Antibody replacements against VacJ

The target is VacJ from Burkholderiales: MPVEPRFIANRVVAIVVPKAPFVTWINSVDSAPGMALTLEQASENANAFLVPASGSDPDAAAKRWLQKHWQVIFERMLEDWYVDERLWPQGRTLKLFKEWCEIRMHSIVLDCAEAPISYED

The starting antibody Fv, numbered sequentially along each chain: VH: EVQLVQSGAEVKKPGSSVKVSCKASGGSTIILIFSWVRQAPGQGLEWMGVIYVYNGKTDYAQKFQGRVTITADESTSTAYMELSSLRSEDTAVYYCARVGQFGGSFQMEYWGQGTLVTVSS VL: NFMLTQPHSVSESPGKTVTISCTRSSGSIIFGNVQWYQQRPGSAPTTVIYRGDQRPSGVPDRFSGSIDSSSNSASLTISGLKTEDEADYYCQSTSRRSYKSVFGGGTKLTVL

Structures and binding changes alike are computed rather than measured, reflecting how a prediction model judges each variant's interface.

1. Problem: How do heavy-chain Y52I and light-chain Q54E together affect the starting design? Solution: Predicted affinity is essentially unchanged. These replacements lie in the binding loops CDR-H2 and CDR-L2, but neither design can be placed reliably on VacJ, so there are no contacts to compare. The start remains the incumbent, the best design so far.

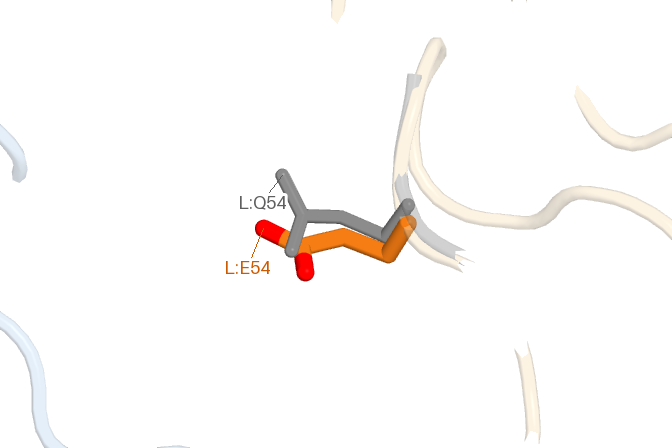
Light-chain Q54E is shown with the old side chain in gray and the new in orange, with no target residue (blue in other close-ups) near enough to draw. Each close-up shows one of several predicted models, with close polar atoms joined by dashes; the text goes by what most predictions agree on, which may be fewer bonds.

2. Problem: What does heavy-chain Y52Q do alone? Solution: Predicted affinity stays about level. The old tyrosine has no dependable placement, and the smaller, polar glutamine only grazes target V83, apparently too little to anchor the antibody.

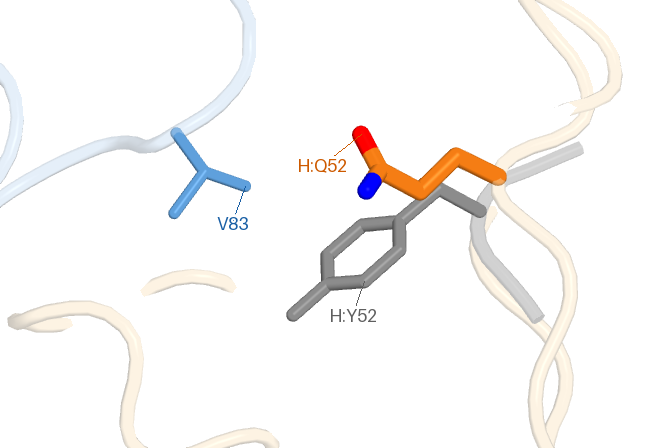
Heavy-chain Y52Q is shown beside target V83.

3. Problem: What follows from heavy-chain F102L in CDR-H3? Solution: The candidate is expected to bind much like the incumbent. Exchanging an aromatic ring for a branched hydrophobic side chain leaves the antibody's position uncertain.

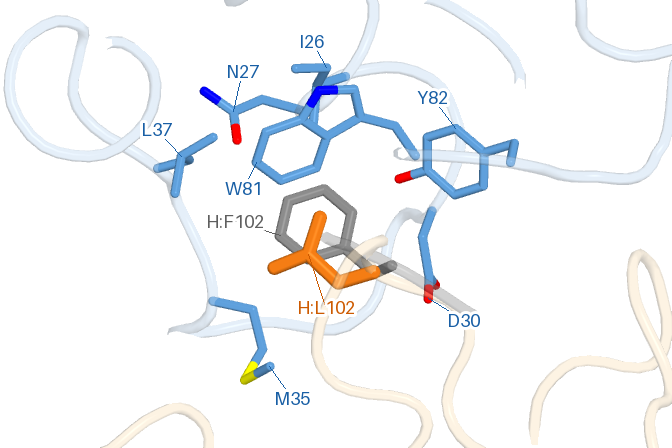
Heavy-chain F102L is shown among target residues including L37, W81 and Y82.

4. Problem: How does heavy-chain Q101F fare with light-chain I30Y? Solution: Predicted affinity hardly moves. With aromatic rings added to CDR-H3 and CDR-L1, there is still no trustworthy arrangement of the complex.

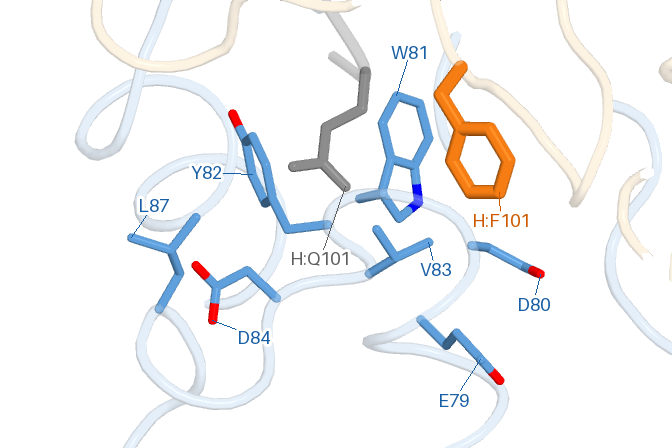
Heavy-chain Q101F is shown with target E79 through D84 and L87.

5. Problem: What happens with heavy-chain Y52A and G103A? Solution: The candidate is predicted to bind about as tightly as the incumbent. One alanine removes a ring from CDR-H2 and the other adds a methyl group to CDR-H3, but the binding mode remains unresolved.

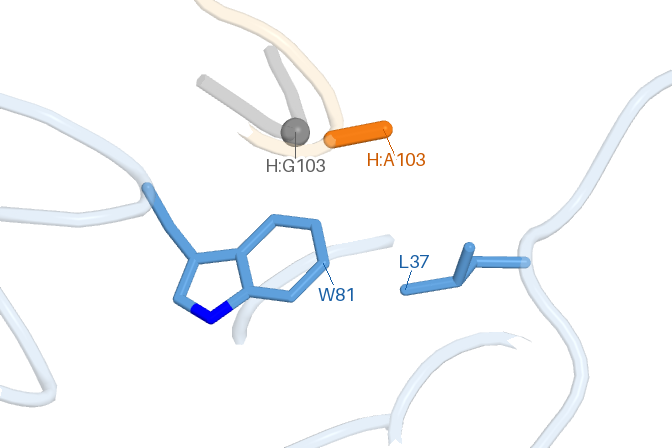
Heavy-chain G103A is shown near target L37 and W81.

6. Problem: What is the effect of heavy-chain Y54S with Q101Y? Solution: Predicted affinity is again similar. CDR-H2 loses a tyrosine and CDR-H3 gains one, with no reliable contacts to interpret. No replacement so far is carried forward.

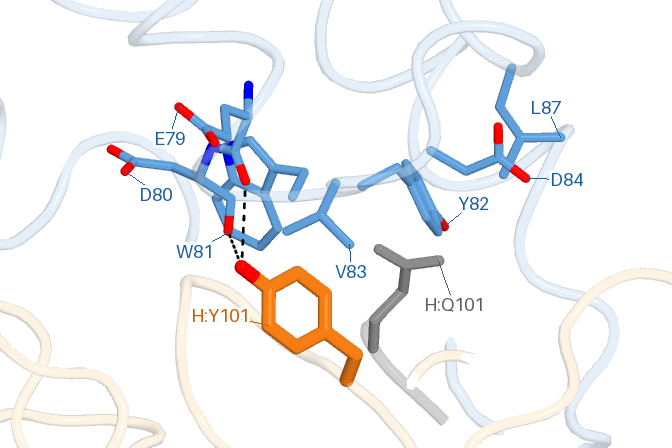
Heavy-chain Q101Y is shown with target E79 through D84 and L87.

7. Problem: How does a candidate with heavy-chain I31N and light-chain R96T compare? Solution: It is predicted to bind far more tightly. A defined interface now appears. In CDR-H1, heavy-chain N31 rests against target Y82 and L87 and hydrogen-bonds to the backbone of target V83 and D84. In CDR-L3, the backbone of light-chain T96 bonds to target R76. Asparagine's amide plausibly suits exposed backbone, to which isoleucine's side chain cannot bond, although the two replacements' contributions cannot be separated. Both enter the new incumbent.

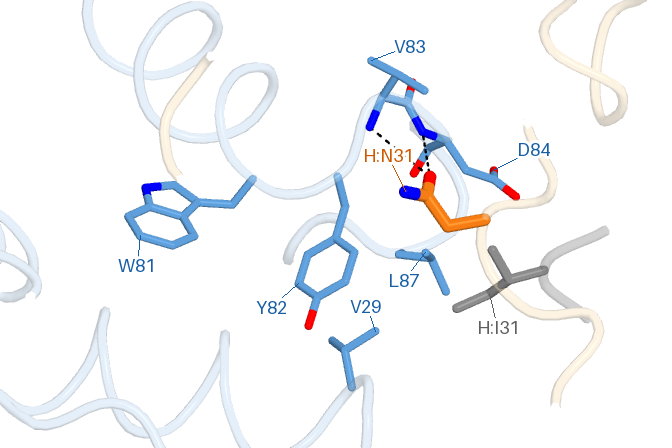
Heavy-chain I31N is shown among target residues including Y82, V83, D84 and L87.

8. Problem: What does light-chain R97K do in CDR-L3? Solution: Predicted affinity is about the same. Arginine contacts target E120 and D121 and hydrogen-bonds to the E120 backbone, while lysine simply lies against E120. The lost contacts seem to bring little net benefit, and the incumbent stays.

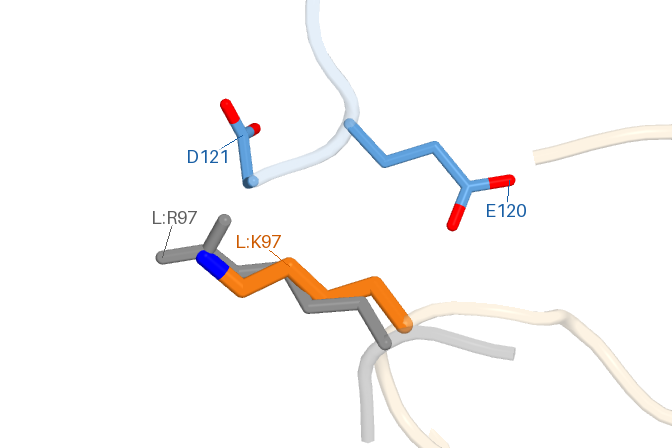
Light-chain R97K is shown beside target E120 and D121.

9. Problem: How does heavy-chain F102Y fare? Solution: Predicted affinity increases. Both rings sit against target L37 and W81, a hydrophobic patch suited to an aromatic side chain. The added hydroxyl makes no identified hydrogen bond, so the contacts do not explain the gain. The replacement joins the incumbent.

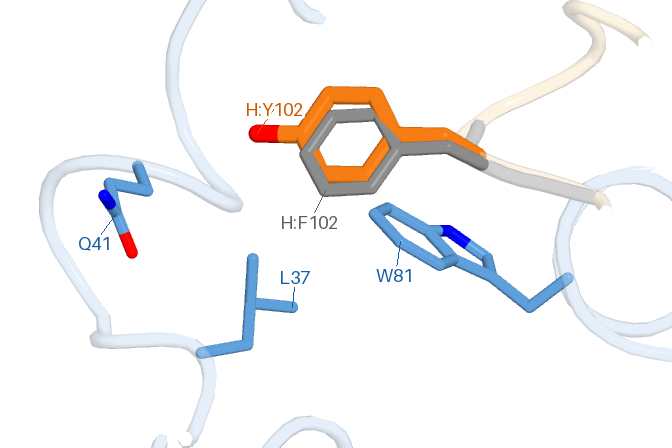
Heavy-chain F102Y is shown with target L37, Q41 and W81.

10. Problem: What follows from heavy-chain N31Y? Solution: The candidate is expected to be a far weaker binder. Tyrosine retains the contacts with target Y82 and L87 and the bond to the V83 backbone, but presses against D84 without bonding to its backbone. Heavy-chain I33, Y54 and Q101 all lose their packing against target V83, despite new contacts elsewhere. The bulky ring probably disturbs a close fit that asparagine allows. The incumbent stands.

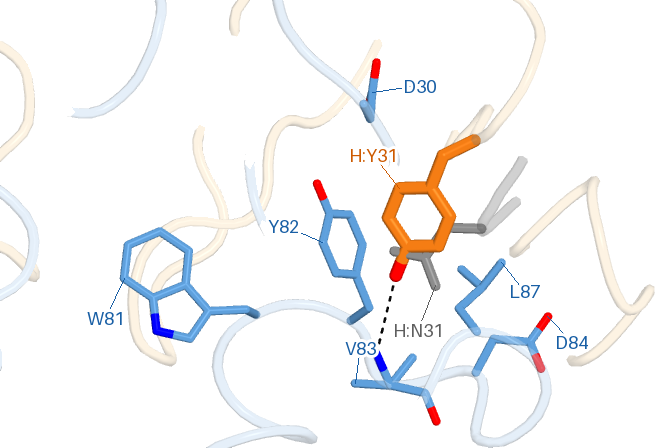
Heavy-chain N31Y is shown among target residues including Y82, V83, D84 and L87.

11. Problem: What happens when heavy-chain G104R accompanies light-chain R97S? Solution: Predicted affinity shows little change. Heavy-chain G104 shares a backbone-to-backbone hydrogen bond with target D80, whereas arginine leans on D80 and bonds to target N47. Light-chain S97 bonds to target E120 through its own backbone, replacing the old arginine's contacts, and light-chain T96 gains a similar bond. Meanwhile, light-chain Y99 loses a bond to target D80, and heavy-chain Q101 stops packing against target V83. Gains and losses may cancel, and the pair is not kept.

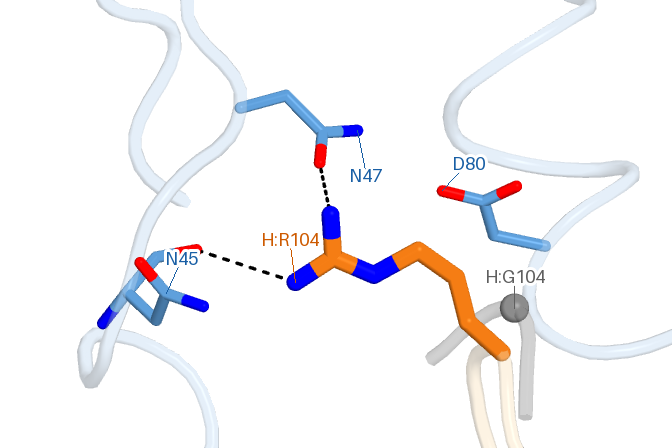
Heavy-chain G104R is shown with target N45, N47 and D80.

12. Problem: How do heavy-chain Q101R and G103I fare together? Solution: Predicted affinity is much lower. Heavy-chain Q101 hydrogen-bonds to the backbone of target E79, D80 and V83, but arginine turns toward target N27, D30 and M35, forming a salt bridge with D30. Isoleucine keeps glycine's backbone bond to target D80 and takes over glutamine's packing against target W81, Y82 and V83. The antibody shifts, breaking the bond from heavy-chain N31 to target D84 and the salt bridge from heavy-chain E74 to target R86. This disrupted network likely explains the drop, though neither replacement can be blamed alone. Both are discarded.

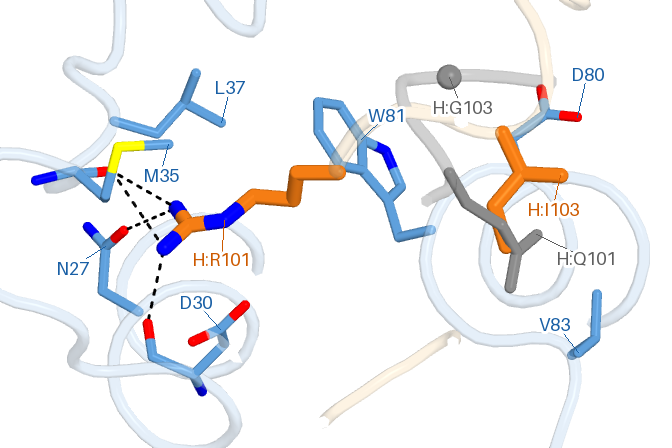
Heavy-chain Q101R and G103I are shown among target residues including N27, D30, M35, D80 and W81.

13. Problem: What does heavy-chain G104M do? Solution: The candidate is predicted to bind more weakly. Methionine merely brushes target D80, giving up glycine's backbone bond, and heavy-chain Q101 again loses its packing against target V83. Glycine's small size and flexibility may let the loop approach closely, and the incumbent keeps it.

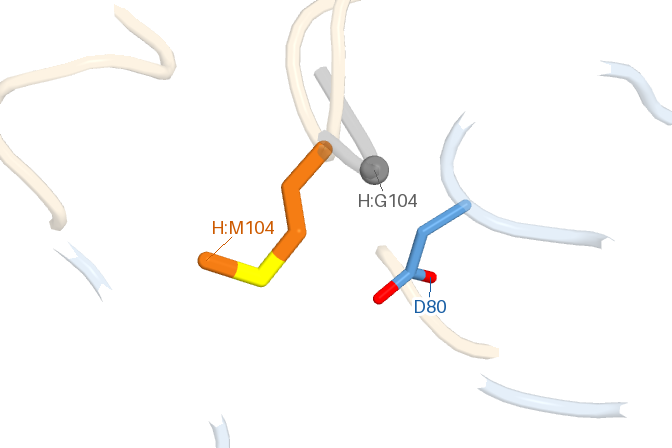
Heavy-chain G104M is shown beside target D80.

14. Problem: What is the effect of light-chain R97S alone? Solution: Predicted affinity is higher. Serine preserves arginine's packing against target E120 and its bond to that residue's backbone, and adds a bond from its own backbone. Light-chain F2 and T96 also gain contact with target E120, while light-chain Y99 bonds to target R76. A small polar residue apparently lets CDR-L3 settle closer. This candidate becomes the incumbent, and its result suggests that heavy-chain G104R offsets the benefit in candidate 11.

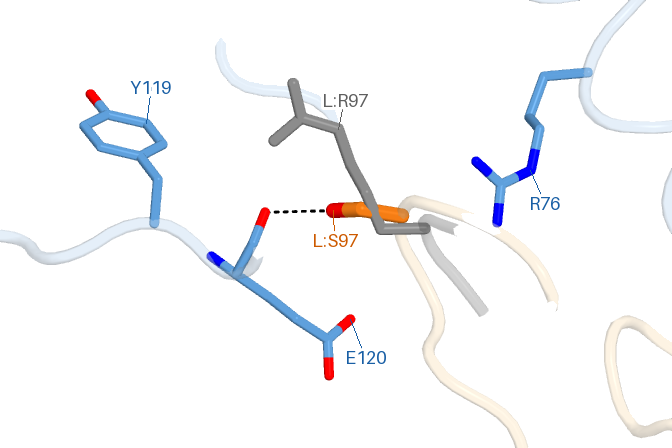
Light-chain R97S is shown with target R76, Y119 and E120.

15. Problem: How does heavy-chain G104H compare with the incumbent? Solution: Predicted affinity decreases. Histidine hydrogen-bonds to target R76 and D80, but glycine's backbone-to-backbone bond disappears. Packing is also lost between heavy-chain Q101 and target V83, and between light-chain F2 and S97 and target E120. The new bonds seem unable to repay the looser fit, so glycine stays.

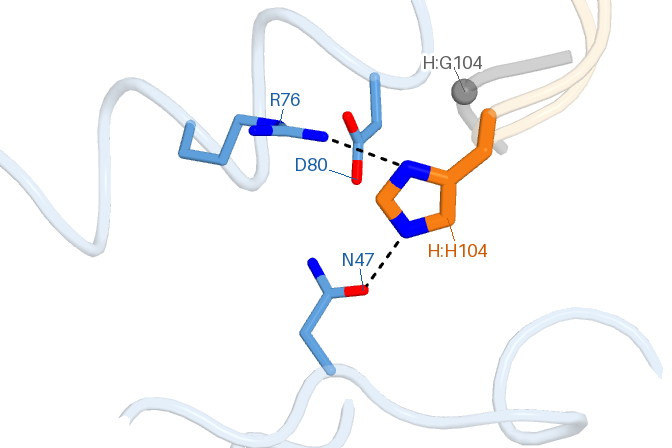
Heavy-chain G104H is shown with target N47, R76 and D80.

16. Problem: What follows from heavy-chain G103D with light-chain S98N? Solution: The candidate is expected to be a comparable binder. Both original residues only skim the target in the incumbent. Aspartate makes a backbone bond with target D80 and contacts W81, but brings its negative charge near that of D80. Asparagine bonds to the backbone of target D121, while light-chain Y99 loses packing against target R76. Repulsion and lost packing may balance the gains, and neither replacement is retained.

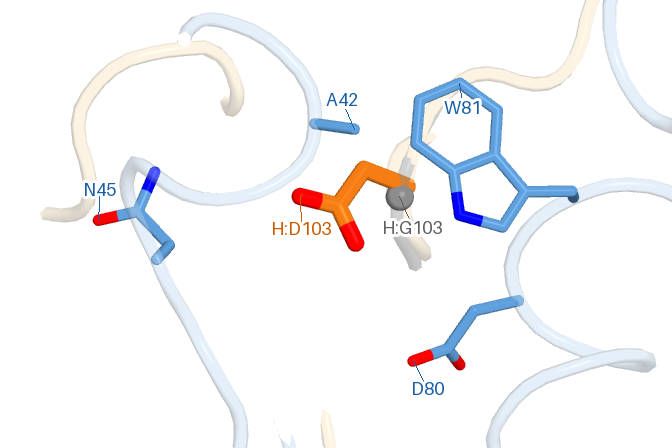
Heavy-chain G103D is shown with target A42, N45, D80 and W81.

17. Problem: What happens with heavy-chain N31Y and light-chain S97K? Solution: The candidate is predicted to bind far more weakly. Tyrosine again forfeits the bond to the target D84 backbone, and lysine trades serine's bonds to target E120 for glancing contact. Heavy-chain I30 loses its packing against target L87, and heavy-chain I33 and Y54 each lose an interaction with target V83. Candidate 10 suggests that the tyrosine accounts for much of the decline. The incumbent is unchanged.

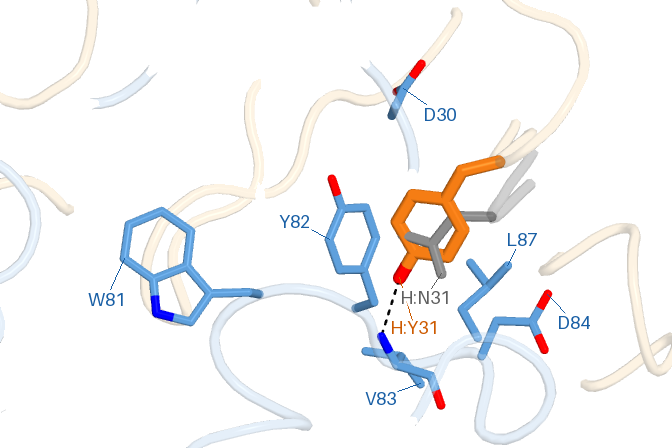
Heavy-chain N31Y is shown with target D30, W81 through D84, and L87.

The best design overall is candidate 14, which is predicted to bind far more tightly than the start and has a confidently modelled interface. It carries heavy-chain I31N and F102Y with light-chain R96T and R97S.

Its sequence is: VH: EVQLVQSGAEVKKPGSSVKVSCKASGGSTINLIFSWVRQAPGQGLEWMGVIYVYNGKTDYAQKFQGRVTITADESTSTAYMELSSLRSEDTAVYYCARVGQYGGSFQMEYWGQGTLVTVSS VL: NFMLTQPHSVSESPGKTVTISCTRSSGSIIFGNVQWYQQRPGSAPTTVIYRGDQRPSGVPDRFSGSIDSSSNSASLTISGLKTEDEADYYCQSTSTSSYKSVFGGGTKLTVL

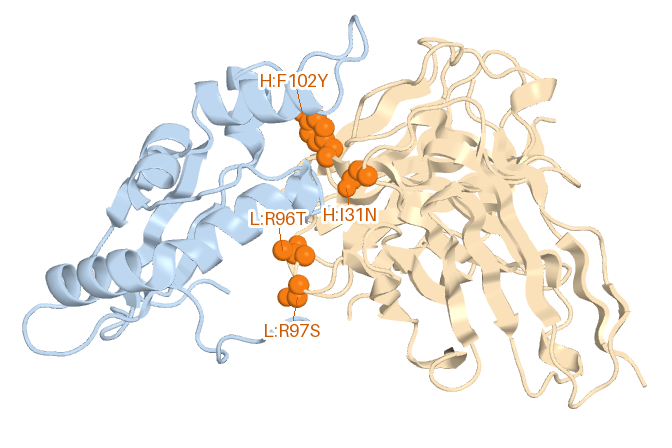
The whole final complex is shown with the target in pale blue, the antibody in pale orange and the side chains that differ from the start as orange spheres.

Against VacJ, the predictions favor a binder that hydrogen-bonds to the target backbone between E79 and D84 while packing closely around V83. The heavy chain does this with amides at N31 and Q101, glycine at position 104, and hydrophobic or aromatic side chains at I33, Y52 and Y54. At heavy-chain position 102, tyrosine is preferred to phenylalanine against target L37 and W81, and acidic heavy-chain E74 pairs with target R86.

In the light chain, the predictions favor small, polar serine over arginine at position 97, even beside acidic target E120. Light-chain R24 supplies the salt bridge there, while light-chain T96 bonds to target R76 and E120, and aromatic light-chain Y99 engages target R76, E79 and D80.

The predictions argue against a bulky ring at heavy-chain position 31, large side chains at heavy-chain position 104, and the heavy-chain Q101R and G103I pair. On this surface, added contacts seldom appear to compensate for disturbing the backbone bonds and the close fit around target V83.